# Side-chain chemistry at a minibinder interface with a Sen15 domain

The target is a tRNA-splicing endonuclease subunit Sen15 domain-containing protein from the fungal order Cantharellales, and the sequence used may cover just one domain. Its site combines an exposed strand edge with a neighbouring, largely hydrophobic surface. The binder is a minibinder of 78 residues.

Target sequence: MEGHPCVRDPLLELCIAHHVSYKYNDLQTVCARYPKHAQSLFQTYNDMIYVQQWVDVNVVEIAELSRAIVTGRKAADEPMRIVVPCSLSENLSIKWLNDVFQNCSPIPNEIWIGIVGDDSSMVYYKLSKGIVKPPM

Starting binder: MKKKSLEELILKLFKDLVKIKSDDIVFELEAEDDPLSVLLDGSDFSEEYIDEFVEKMRKAGLSEEFVEKIKEEFEKLQ

The structures and binding changes described for each variant are computed predictions, not measurements.

At the start, the binder's first helix lies across target Y125, L88, S93 and I94, while its first strand pairs with the target backbone at K126, S128 and G130. Each step makes swaps in the template, the best design so far. Swaps always refer to binder residues.

## The first helix and the paired strand

The first step, E8M/L9M, alters two helix residues that rest on target L88 and Y125, respectively. The predicted effect on binding is an impairment. M8 only grazes L88, while M9 keeps Y125 and adds target L92. Flexible methionines may fit less snugly, though neither swap is tested alone.

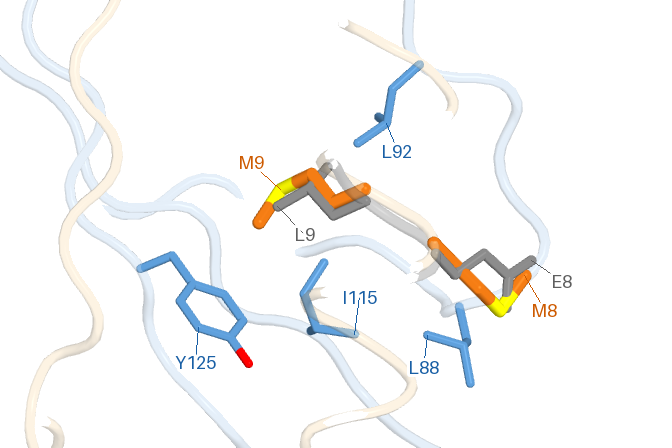
E8M/L9M beside target L88, L92, I115 and Y125, with old side chains gray, new ones orange and target residues blue. In every panel, a dashed line is a polar contact in that particular model; a bond that most other predictions lack is treated as absent in the text.

E30I/E32Q replaces two glutamates. E30 forms a backbone hydrogen bond and a salt bridge with target K126, and E32, in the following loop, bridges to target K74 and R81. Carrying these swaps, the binder is expected to be far weaker than the template. It cannot be placed reliably on the target, so its contacts are unknown. Removing both acids opposite a basic patch is a plausible cause.

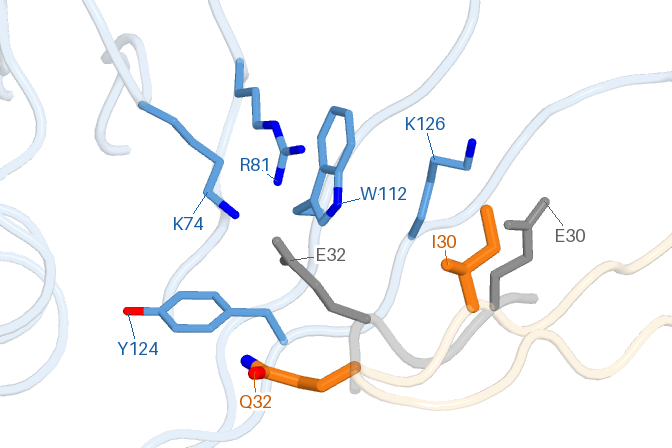
E30I/E32Q laid onto the earlier design's pose, near target K74, R81 and K126.

S5I/K71I changes a first-helix serine that hydrogen bonds to target Y125 and a third-helix lysine with no stable target contact. For this variant, the interface is predicted to bind better, and it becomes the template. I5 settles against target L88, I115 and Y125, and binder L9 gains target I113. Since I71 stays off the interface, hydrophobic filling at position 5 is the likelier explanation, although the swaps are not separated.

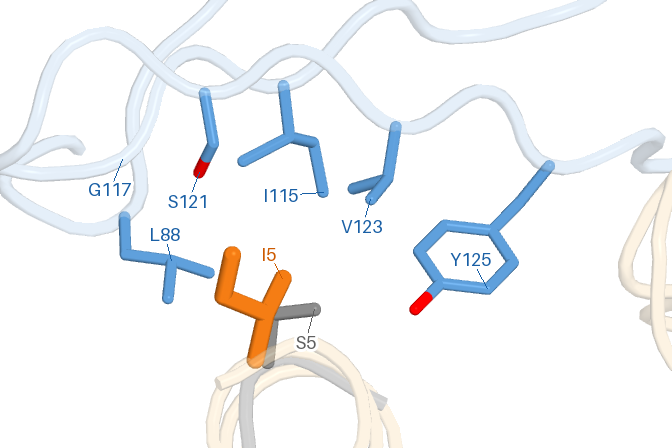
S5I among target L88, I115, V123 and Y125.

In F27L/L77N, the strand phenylalanine lies against target I94, L97, F101 and K129, whereas L77 of the third helix has no lasting partner. The prediction is no gain and no loss, so the template stands. L27 retains only L97, and the salt bridge from binder D41 to target K133 disappears. Neither that bridge nor the ring's wider reach seems essential.

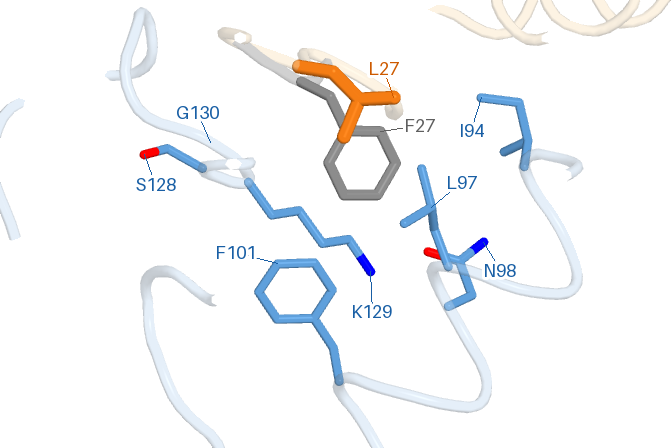
F27L near target I94, L97, F101 and K129.

E8K/D23P reverses a helix charge beside target L88 and replaces a loop aspartate that just brushes target K133. When it is applied, modelled binding persists essentially unchanged, and the swaps are not kept. K8 still leans on L88, while P23 makes no regular contact. Position 8 probably uses its aliphatic stem more than its charge.

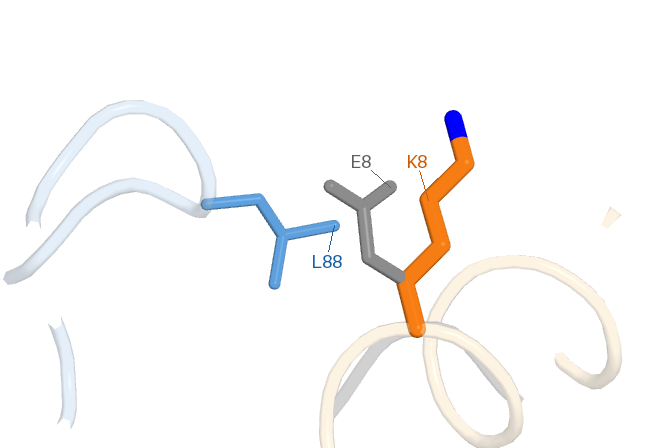
E8K beside target L88.

L6Y/L13W enlarges two helix leucines, L6 on target Y125 and L13 on target S93 and L97. Impaired binding is the computed result. Y6 stays on Y125, and W13 hydrogen bonds to the backbone of target L92 and reaches I94 and L127. However, it leaves L97, and binder K12 no longer rests on target L88. The added bulk may shift how the helix sits.

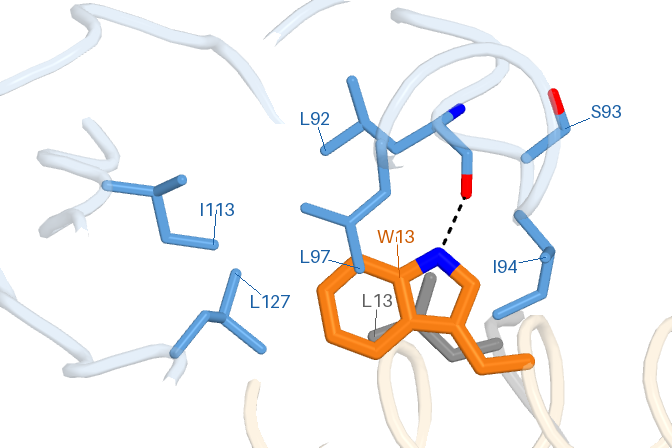
L13W among target L92, S93, I94, L97 and L127.

## The middle of the helix and the strand's side chains

K12F/E28W replaces a helix lysine that touches target L88 and hydrogen bonds to the backbone of L88 and E90, along with a strand glutamate paired with target S128. With both aromatics, the binder is predicted to be much weaker than the template. F12 loses hold of the target, although W28 keeps its pairing and adds bonds to target G130 and I131. Phenylalanine's inability to donate the lysine's hydrogen bonds may matter, but a cost from W28 cannot be excluded.

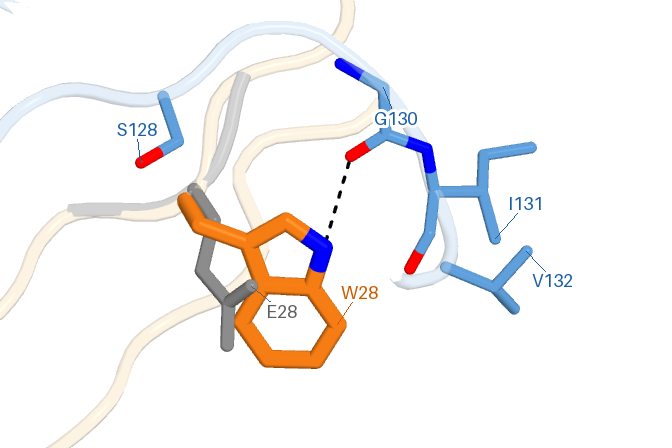
E28W near target S128, G130 and I131.

E8K/V26A revisits the position beside target L88 and trims a strand valine that pairs with target G130 and touches K133. The modelled interface binds about as well as before, and the template is retained. K8 keeps L88, and A26 keeps G130 while giving up K133. The backbone seems to do most of the work at position 26.

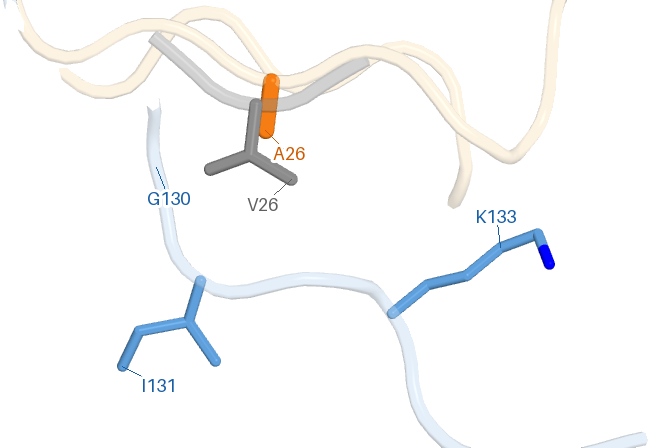
V26A beside target G130, I131 and K133.

D16F/E28N changes the strand partner of target S128 and a helix aspartate that lies against target S93 and I94, hydrogen bonding to the I94 backbone. The variant is dropped, with far worse predicted binding. N28 remains paired. F16 touches target I94 and N98 without the hydrogen bond, and binder K12 loses its bonds to L88 and E90. Aspartate is well suited to capping the exposed backbone amide at the start of the target's helix, a role that phenylalanine presumably leaves unfilled.

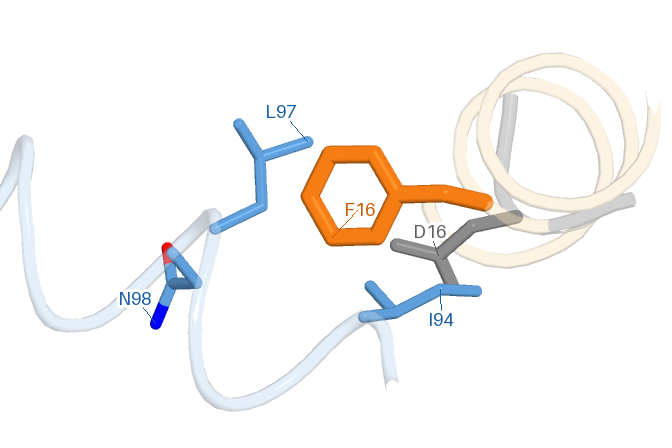
D16F near target I94, L97 and N98, with the old binder laid onto the new pose.

E30Q/A31D acts on the strand, where E30 bridges to target K126 and A31 touches target Y125. Once it is applied, binding is expected to hold about steady, and the template does not change. Q30 keeps the backbone pairing and trades the salt bridge for a hydrogen bond, while D31 still meets Y125. The charge at position 30 appears dispensable, unless the new acid next door compensates.

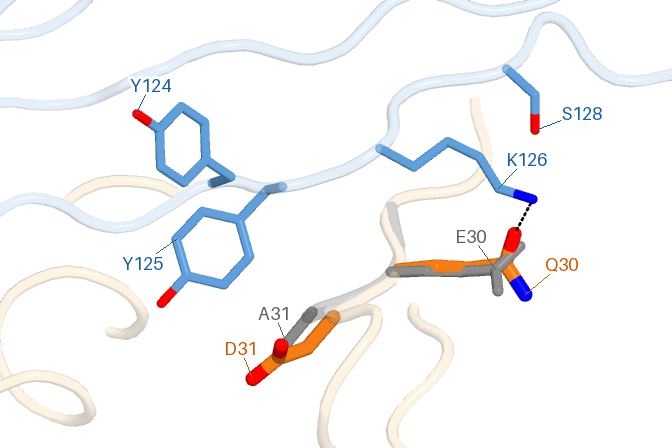
E30Q/A31D along target Y124, Y125, K126 and S128.

## The loops and the surface around target I94

L17Q/E32D alters a helix leucine on target I94 and the loop glutamate that bridges to target K74 and R81 and hydrogen bonds to W112. The prediction for this pair is impaired binding. Q17 still touches I94, but D32 keeps only R81. The shorter acid probably cannot span both basic residues, and a polar group against I94 may add to the cost.

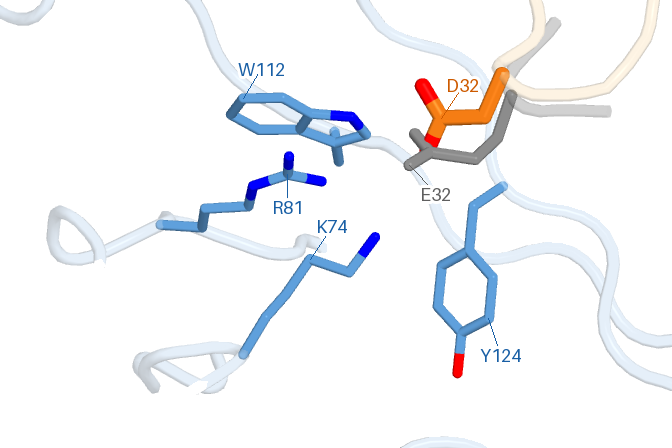
E32D near target K74, R81, W112 and Y124.

D16M/E30N replaces the aspartate bonded to target I94 and the glutamate paired with target K126. The resulting binder is computed to be far weaker than the template. M16 contacts target S93, I94 and L97, and N30 still touches K126, yet each loses its hydrogen bond to the target backbone. Extra hydrophobic contact apparently does not repay those losses.

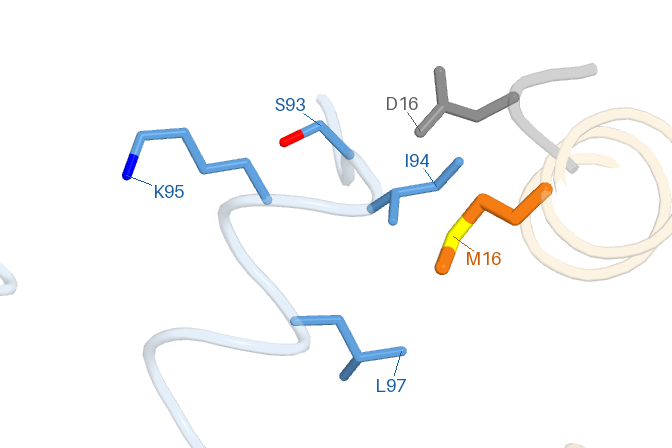
D16M beside target S93, I94, K95 and L97.

M1S/A31R changes the first residue, which has no settled contact in the template, and the strand alanine on target Y125. Here the interface is predicted to bind worse. S1 remains free and R31 keeps Y125, while binder K12 stops leaning on target L88. These contacts explain little, though arginine may be unwelcome near the target's basic patch.

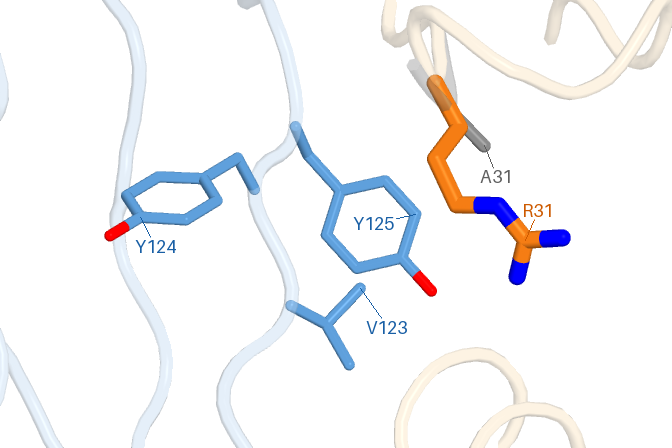
A31R next to target V123, Y124 and Y125.

D16G/I20F swaps two helix residues that both touch target I94, with D16 also bonding to its backbone. This variant is set aside, as its modelled binding is worse. G16 scarcely reaches I94, and F20 finds no stable partner. Both lost contacts could contribute, as could glycine's tendency to loosen a helix.

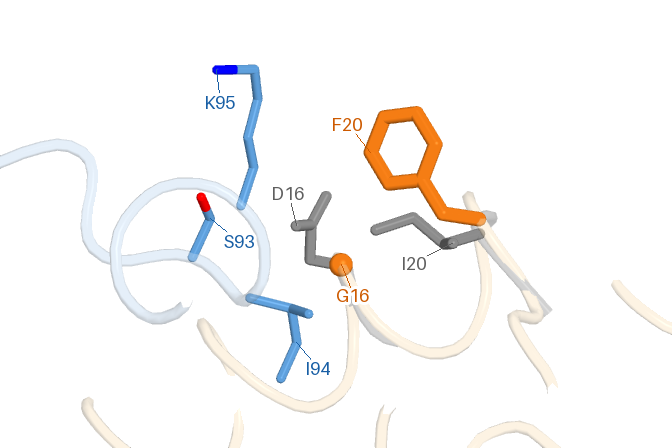
D16G/I20F near target S93, I94 and K95.

K2L/I20Y replaces a loop lysine resting on target V123 and the helix isoleucine on target I94. With these swaps, binding is expected to weaken. Neither new side chain holds a target contact. As with phenylalanine, the ring at position 20 seems a poor match for I94, but losing V123 may also count.

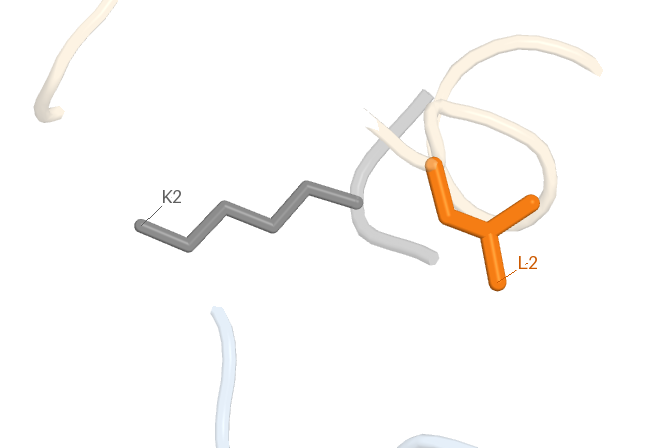
K2L with the old binder laid onto the new pose and no target residue close enough to draw.

V26K/L40F changes the valine against target G130 and K133 and a second-strand leucine outside the interface. The predicted effect is an improvement, and the variant becomes the template. K26 keeps the G130 pairing and reaches target I131, while F40 makes no stable contact. Binder F27 exchanges target F101 for L127, K12 loses its bond to target E90, and L13 leaves target L97. The lysine's long stem may help, or F40 may act through the binder's fold.

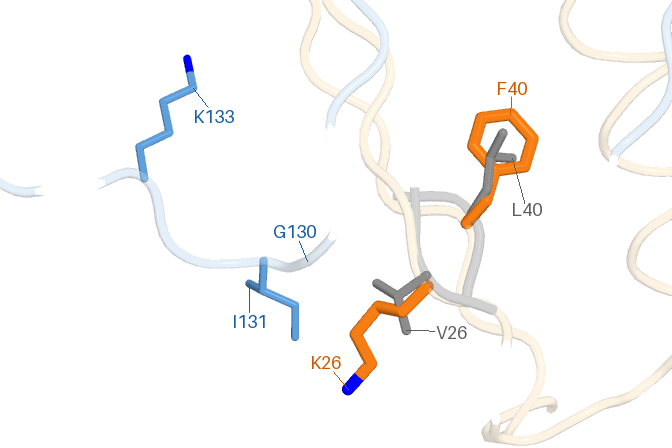
V26K/L40F with target G130, I131 and K133.

D16L/E28A replaces the aspartate bonded to target I94 and the glutamate paired with target S128. Carrying both, the binder is predicted to be much weaker than the new template. A28 stays paired, and L16 touches target L92, S93 and I94 without a hydrogen bond. Binder L9, L13 and L17 each lose a contact, suggesting that the aspartate helps position the whole helix.

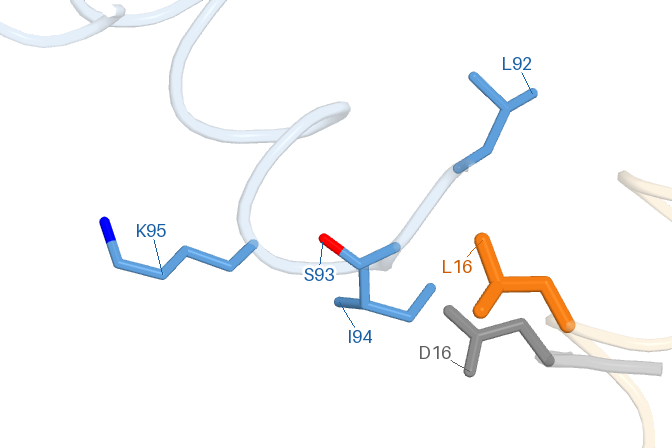
D16L among target L92, S93, I94 and K95.

## The interface as a whole

The best design carries S5I/V26K/L40F/K71I and is predicted to bind far better than the start, in a confidently modelled pose.

Final binder: MKKKILEELILKLFKDLVKIKSDDIKFELEAEDDPLSVLFDGSDFSEEYIDEFVEKMRKAGLSEEFVEKIIEEFEKLQ

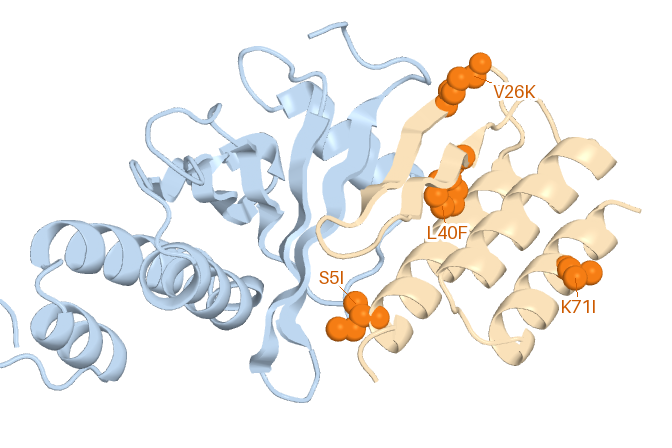
The final complex, with the target pale blue, the binder pale orange and side chains that differ from the start as orange spheres.

Along the binder's first helix, the predictions favor aliphatic side chains: isoleucine at 5 against target L88 and I115, leucines at 6, 9, 13 and 17, and isoleucine at 20 against target I94. Among these sit two polar anchors, binder K12 and D16, which bond to the target backbone. Every variant lacking either fares worse, though always alongside a second swap.

On the strand, the predictions favor unbroken backbone pairing at binder positions 26, 28 and 30, with lysine at 26, a hydrophobic residue at 27 and glutamate or glutamine at 30. Glutamate is the safest choice at 28, and at 32 it has the reach for both target K74 and R81. Position 8 accepts either charge. The changes to avoid, as far as paired swaps can show, are aromatic bulk on the helix face, arginine at 31, a shorter or neutral residue at 32, and above all the exchange of a hydrogen bond to the target backbone for more hydrophobic surface.